The target is the Regulator of CtrA degradation from Hyphomicrobiales. Its site is a mostly helical surface, where a long nonpolar stretch is bordered by charged side chains and loops.

Target sequence: MNRQTDGWKRPFAAVAPQQAVPFIHRLTASPAFADLFSQGMALVEEAAAYLDGPGRVEARALSRMAGLAYATESMRLTTRLMQVASWLLLQRAVNEGELTARQALSDRHRVRLARQDLACAPELFDELPPTLRALSRRSLRIQERVIHLDRGLLAARAPEAFSQASAVAAQVARLRAAFSG

Starting binder, the first running best: MKRLQKEMFELFDILLDIAEYIIDLLEELMDEDDEEEQEVVKAELKEYKKLANQMADFMSEEDQEEVQRRVADRARRMGVDPDDFDDDDDDD

In silico complex, binder last:
Amino acid sequence: MNRQTDGWKRPFAAVAPQQAVPFIHRLTASPAFADLFSQGMALVEEAAAYLDGPGRVEARALSRMAGLAYATESMRLTTRLMQVASWLLLQRAVNEGELTARQALSDRHRVRLARQDLACAPELFDELPPTLRALSRRSLRIQERVIHLDRGLLAARAPEAFSQASAVAAQVARLRAAFSG
Amino acid sequence: MKRLQKEMFELFDILLDIAEYIIDLLEELMDEDDEEEQEVVKAELKEYKKLANQMADFMSEEDQEEVQRRVADRARRMGVDPDDFDDDDDDD
């Protein structure tokens, strides 16, 4: 009982497996989601600390052209992290009942998980500081996992796919509406 | 919803400060006579604006106004009309 109020630090792992309703919760409240959420937020903190601190010093050591590439890649990293982290926060809010699944679908579509490439050619990317390169690569891997999970969630909620799944989804929506409203 | 709104603003606050610094760096390094480099800076500023607008919907009205003000101040500092930065100057 005392463990369930730790906020986002601890997944609701004490919840026993259940039939159809936990399928959606298992997909996003699973250890895999908790790990992705933790890695995503940690990456935000690490990237911010780097770009606000050592990254500024390292950028000054670059040639002008490499410095432009540094700034462009850093902006793409910042943008990517904003998209990824906001998606993770939205999905956690659904898992915790703060937001309904219908609201989250609308909000996720507006947040747009746009696929992003590296900002510069591979040869120029290799001239960037090693820490920035590592952060960029980590962010792309996390973005890929988020996009994959998002597609799985959208597919699981497509009503025309399965009538039985639609009936279960309707039951879940009624329960969530009662708690939200 | 209030907790989500607070967390979204905190995320924005951290990442917008960094984005503003990066845009300052781009502006310092770009060649004012090089149109391609100027277009790169404008493109990054437009992406920054799009993200700020997309995330504002998850904030309180007060925090939305703060985000919009920061973006408008950035556009003004760079000599860009906030309406042009909003990407629609044609009513024609």
């Amino acid at each position: 009982m005392n463990r369930q109020t730790d906020g986002w630090k601890r997944p609701f792992a004490a919840v026993a497996p259940q039939q159809a309703v936990p399928f959606i919760h298992r997909l996003t409240a699973s250890p895999a989601f908790a790990d992705l959420f933790s890695q995503g937020m940690a990456l935000v903190e690490e990237a911010a600390a780097y770009l606000d601190g050592p990254g500024r010093v390292e950028a000054r050591a670059l040639s002008r052209m490499a410095g432009l590439a540094y700034a462009t890649e850093s902006m793409r990293l910042t943008t990517r992290l904003m998209q990824v982290a906001s998606w993770l926060l939205l999905q956690r809010a659904v898992n915790e009942g703060e937001l309904t699944a219908r609201q989250a679908l609308s909000d996720r579509h507006r947040v747009r998980l746009a696929r992003q490439d590296l900002a510069c050619a591979p040869e120029l990317f290799d001239e960037l500081p090693p820490t920035l390169r590592a952060l960029s690569r980590r962010s792309l891997r996390i973005q890929e996992r988020v996009i994959h999970l998002d597609r799985g969630l959208l597919a699981a909620r497509a009503p025309e796919a399965f009538s039985q799944a639609s009936a279960v989804a309707a039951q879940v929506a009624r329960l969530r509406a009662a708690f939200s409203g | 919803m209030k907790r989500l709104q607070k967390e979204m603003f905190e995320l924005f606050d951290i990442l917008l400060d960094i984005a503003e610094y990066i845009i300052d760096l781009l502006e310092e390094l770009m060649d004012e006579d090089d149109e391609e480099e100027q277009e790169v800076v404008k493109a990054e500023l437009k992406e920054y604006k799009k993200l700020a607008n997309q995330m504002a919907d998850f904030m309180s009205e007060e925090d939305q106004e703060e985000v919009q003000r920061r973006v408008a101040d950035r556009a003004r500092r760079m000599g860009v009309d906030p309406d042009d930065f909003d990407d629609d100057d044609d009513d024609d």

The 92-residue minibinder lays two helices against this site. All structures and binding effects here are computed, and none is measured.

If M1F+L4I+E7M+F58Y were the only difference from the running best, would predicted binding remain the same? Yes, roughly, and the candidate is set aside. Binder M7 loses the salt bridge to target R92, I4 keeps only target A93, and F1 and Y58 also shed contacts. Binder I18 gains target D52, but the contacts do not explain why the losses cost so little.

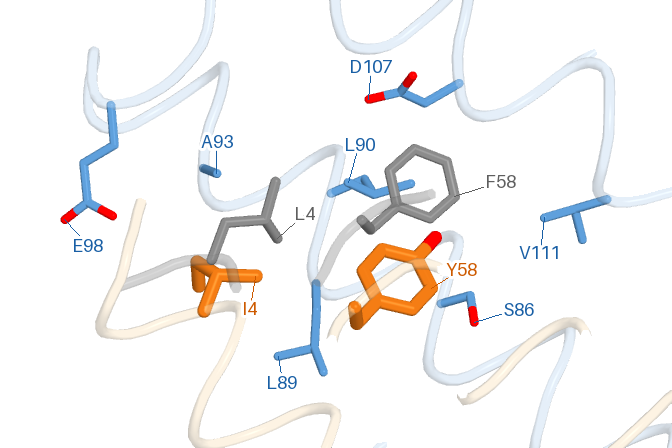
L4I and F58Y near target L90, A93 and V111, with old side chains gray, new ones orange and target residues blue. Throughout, dashed lines are the polar contacts of just the one model drawn; some don't hold up in repeat predictions, and the text doesn't count them.

Does R3Q strengthen modelled binding? No, it stays about the same, and R3 remains. Glutamine gives up the salt bridge to target E98 but keeps the backbone hydrogen bond, suggesting that this charge pair is dispensable.

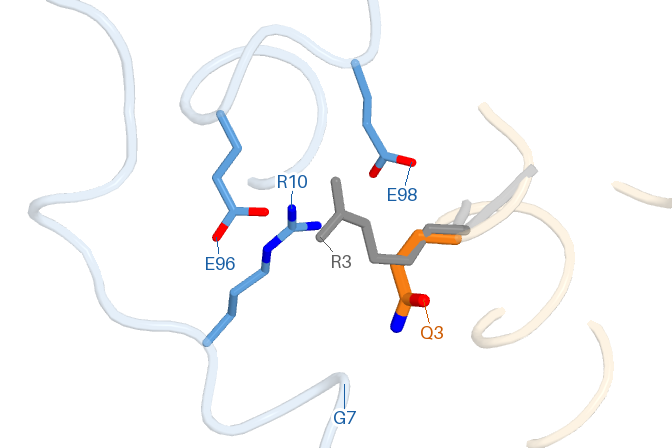
R3Q with target E96 and E98.

In what direction, if any, would L4A+L15F+Y21E+F58W move predicted binding? Sharply downward. The original residues rest against target L89, M82, R56 and L90 respectively, among others. The candidate cannot be placed reliably on the target, so its contacts are unknown and no single replacement can be blamed.

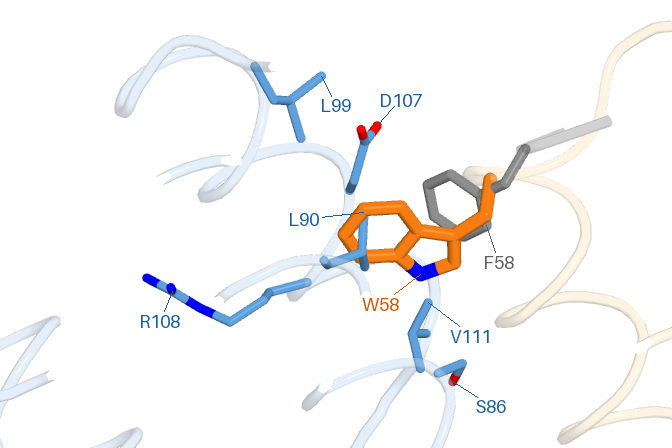
F58W, laid onto the earlier pose, near target L90, L99 and V111.

What does D31A do to binding? It leaves computed binding essentially unchanged and is not kept. This binder loop position only grazes target R64, whether as aspartate or alanine.

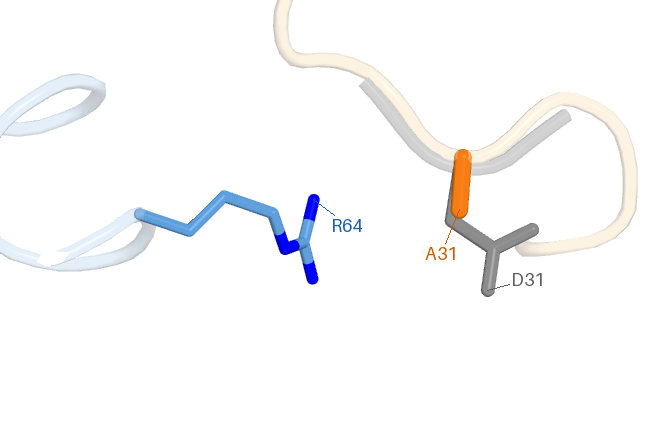
D31A beside target R64, with the old binder laid onto the new pose.

Relative to the running best, is the I22L candidate a tighter or a looser binder? Tighter, by prediction, and it becomes the running best. In the first helix, leucine keeps target S74 and M75 while leaving A71. In the second, binder E44 gains a salt bridge to target R76, and binder E47 reaches target T79 and Q83. Moving the side chain's branch point may let both helices settle better.

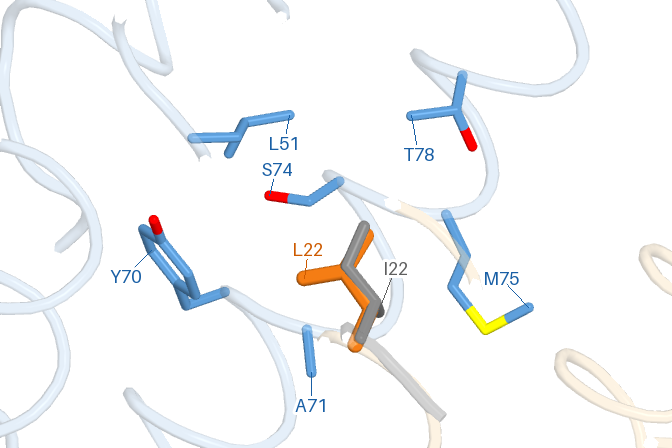
I22L among target A71, S74 and M75.

What happens to binding in the L25F candidate? It is expected to fall. The ring keeps target Y70 and trades A71 for A59 and G67, while binder E47 loses its new contacts. The extra bulk may disturb how the helices sit.

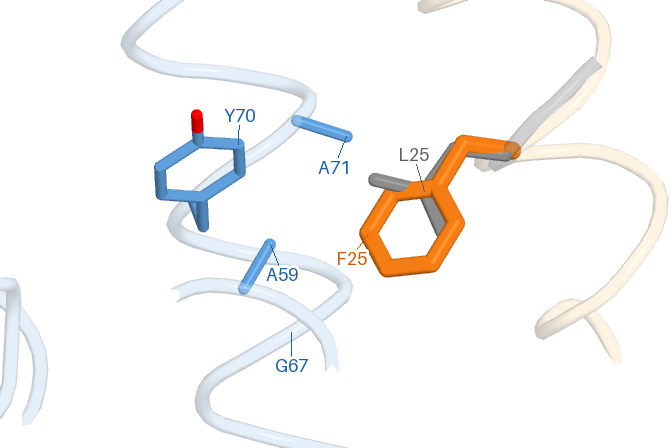
L25F among target A59, G67, Y70 and A71.

With R3W+L4F+L29Y+E37Y, would binding remain the same? Yes, about the same in the prediction, so the running best stands. Binder W3 spreads over target R92, A93, E96 and E98, binder Y29 hydrogen-bonds to the backbone of target A59, and binder Y37 adds target M65 and T72. Losses may offset these gains: F4 leaves target L89 and L90, and salt bridges to target R92 and E96 disappear.

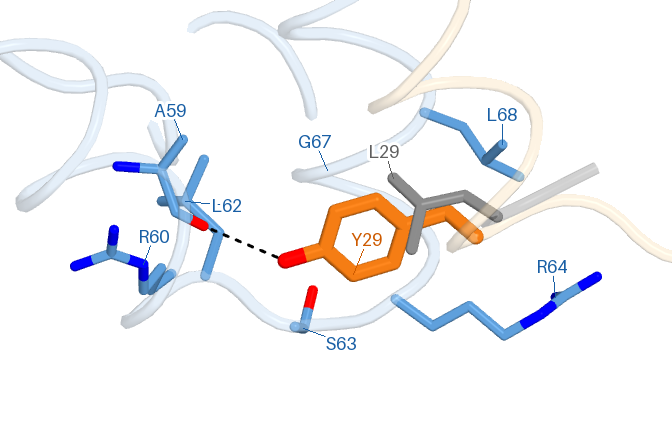
L29Y near target A59, R64, G67 and L68.

Does D34A strengthen binding? No, predicted binding gets much weaker. Alanine removes this binder loop residue's salt bridge to target R64, and the pose shifts. Although binder E32 takes up the arginine, binder L15 and I23 lose packing, suggesting that D34 helps hold the first helix in place.

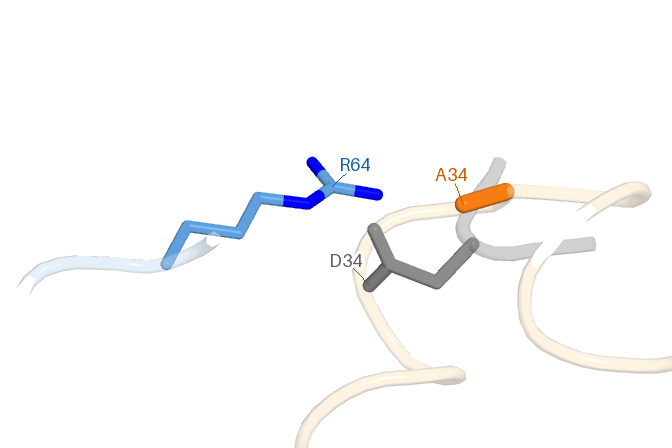
D34A beside target R64, with the old binder laid onto the new pose.

Which way, if at all, would R3A+L4Q+A19S+L22Q move modelled binding? Far downward. Binder A3 loses the salt bridge to target E96, Q4 loses target L90 and L99, and S19 makes no lasting contact. Binder Q22 gains a hydrogen bond to target S74. Putting polar amides where leucines meet nonpolar surface is plausibly costly, though no replacement is isolated.

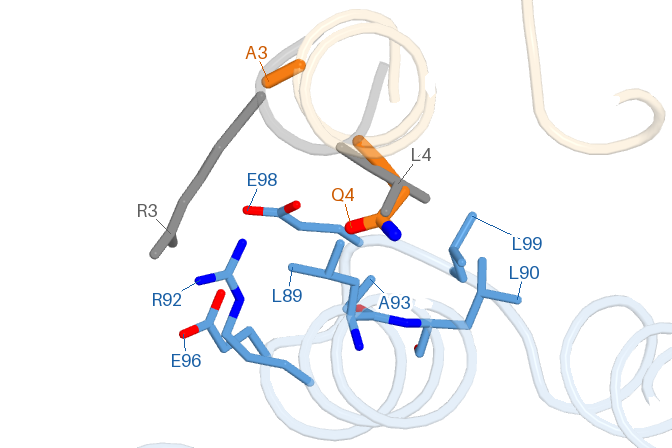
L4Q and R3A near target L89, L90, E96 and L99.

What does M1S+V40S+E44D+Q54R do to binding? It enhances predicted binding, and all four replacements join the running best. Binder S1 hydrogen-bonds to target E98, which methionine only brushes. Binder S40 trades packing against target T72 for a hydrogen bond to R76, while the shorter D44 keeps its salt bridge to that arginine and bonds to its backbone. Binder R54 adds a bond to the backbone of target D107, despite the nearby positive charge of target R112. Polar partners seem to suit these borders, but the credit belongs to the set.

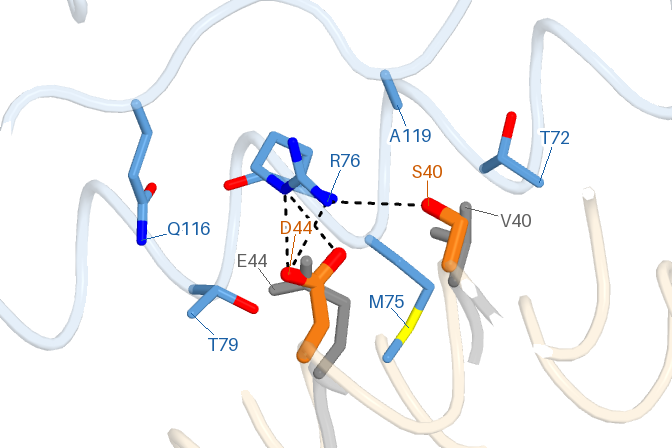
E44D and V40S near target T72, M75, R76 and T79.

Is the R3E+M8F+D44Q+R54P candidate tighter or looser than the running best? Much looser, as modelled. Binder E3 and Q44 lose the salt bridges to target E96 and R76, F8 loses target L90, and P54 loses the bonds to the backbone of target D107 and R110. Proline may also distort the second helix, but these effects cannot be separated.

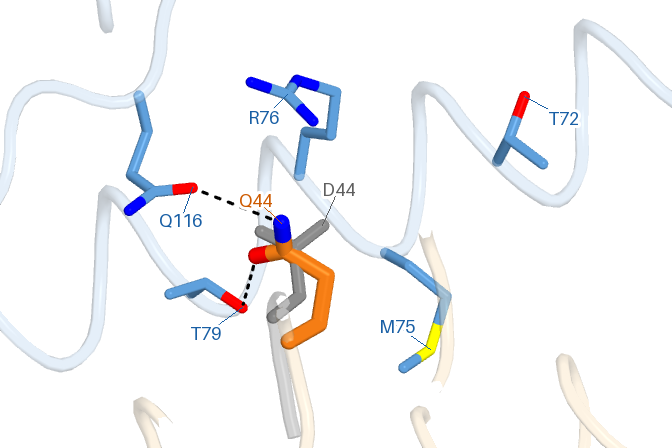
D44Q near target R76, T79 and Q116.

What happens to binding with L29G? It is predicted to drop. Glycine preserves the backbone hydrogen bond to target R64 but has no side chain to cover G67 and L68. Lost packing and a floppier helix end are both plausible causes.

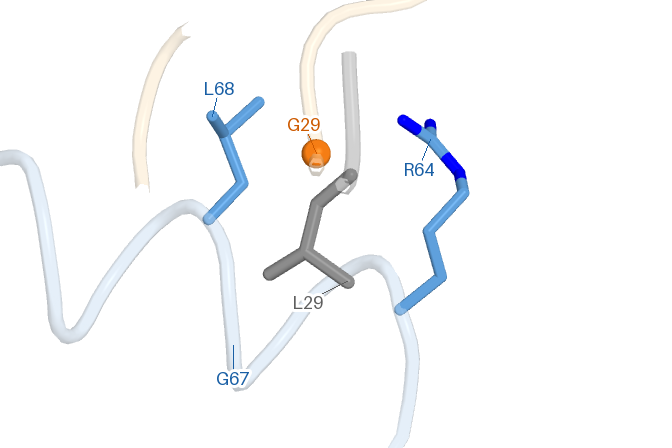
L29G beside target R64, G67 and L68.

If L15Y+E28P+D31A+R54Q were the only difference, would computed binding hold steady? No, it would decrease. Binder Y15 bonds to the backbone of target V44 and A48 but leaves L81, and Q54 loses target H109 and R112. Binder D31 forms a salt bridge to target R64 in this running best, so alanine now removes more than before. Position 28 has no steady contact either way, though proline could strain the helix.

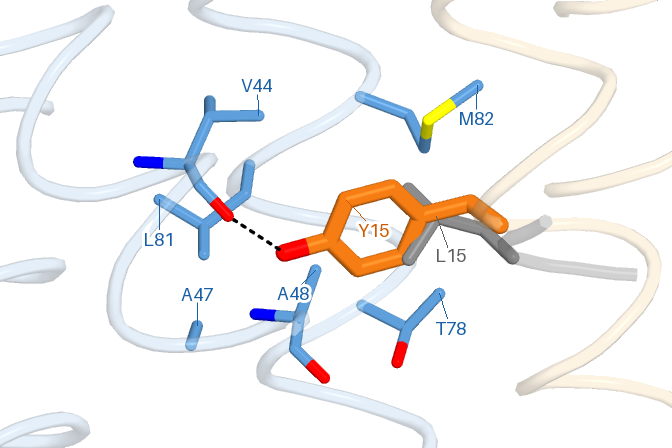
L15Y among target V44, A48, L81 and M82.

Does E37S strengthen predicted binding? No, it stays about level, and E37 remains. Serine only skims target L68 and T72, where glutamate rests against both, so that packing appears to contribute little.

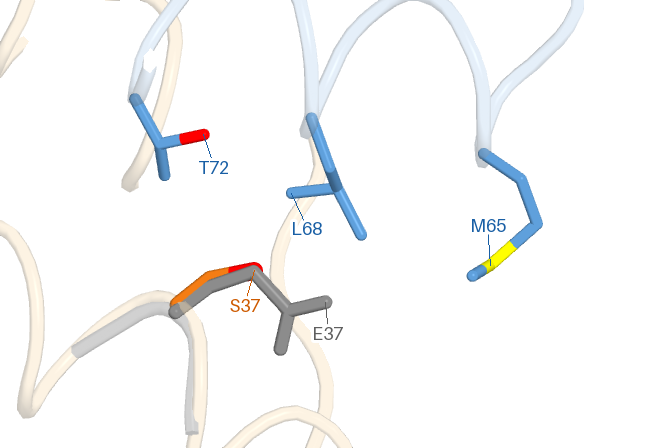
E37S near target M65, L68 and T72.

In what direction, if any, would E7Y+M8Q+L15Q+D44N move binding? Steeply downward in the prediction, with a different pose. Binder Y7 and N44 lose the salt bridges to target R92 and R76. The glutamines find hydrogen bonds but abandon target L81, L89 and L90, suggesting that these bonds are a poor substitute for nonpolar packing.

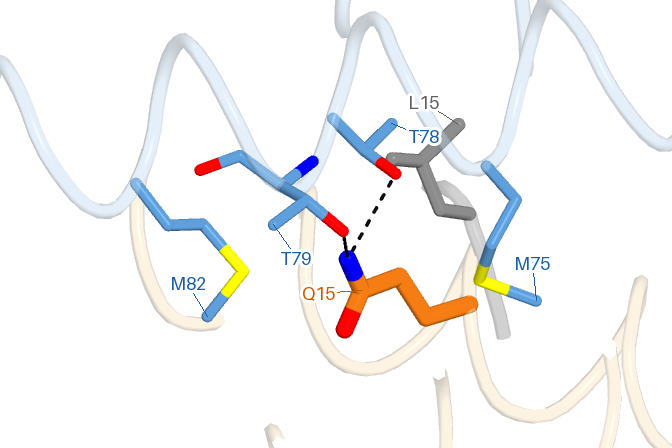
L15Q near target M75, T78 and T79, with the old binder laid onto the new pose.

What does L4F+L29F+E37D+M55F do to binding? It greatly impairs modelled binding. Binder F4 trades target L99 for A93, F55 trades target L90 and V111 for M82, and D37 loses target T72, while F29 keeps leucine's partners. The added rings may crowd the interface, though no one replacement is shown to be responsible.

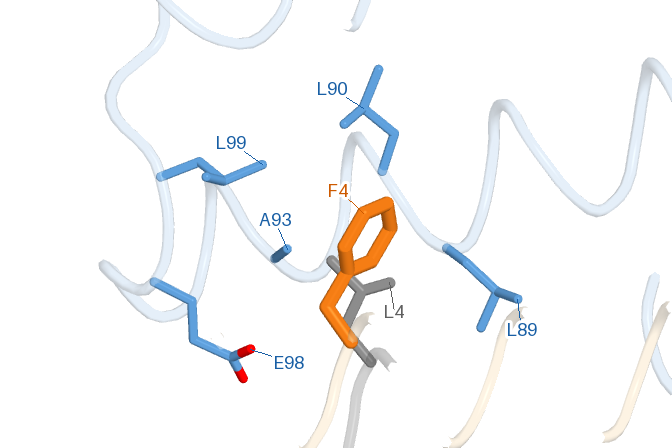
L4F among target L89, L90, A93 and L99.

The best design overall carries M1S+I22L+V40S+E44D+Q54R and is predicted to bind far better than the start.

Final sequence: SKRLQKEMFELFDILLDIAEYLIDLLEELMDEDDEEEQESVKADLKEYKKLANRMADFMSEEDQEEVQRRVADRARRMGVDPDDFDDDDDDD

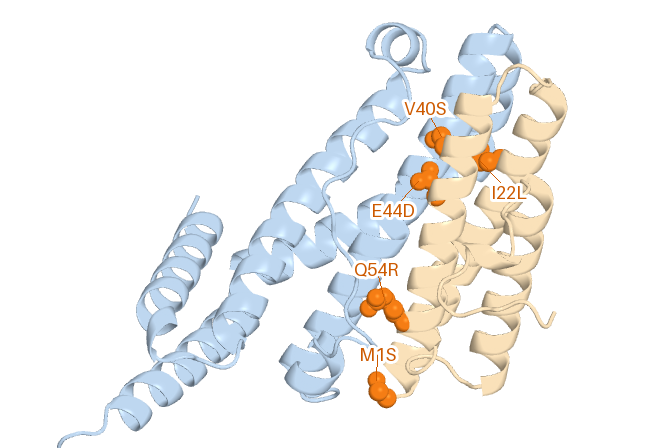
The final complex, with the target pale blue, the binder pale orange and side chains that differ from the start as orange spheres.

The predictions favor a first helix with a nonpolar, largely aliphatic face: binder L4 and M8 against target L89 and L90, binder L11 and L15 around target M82, leucine at 22 against target M75, and binder L25 and L29 over target A71 and L68. Binder L51, M55 and F58 extend this packing. At the borders, they favor aspartate at binder 34 for target R64 and, as a group, binder S1 for target E98, binder S40 and D44 for target R76, and binder R54 for the target's loop backbone. Binder positions 3 and 37 appear more forgiving.

The predictions argue most directly against removing the acid at binder 34, enlarging 25 to phenylalanine or cutting 29 to glycine. Combined replacements also caution, less conclusively, against glutamines on the nonpolar face, prolines in the helices and expecting extra aromatic bulk to help.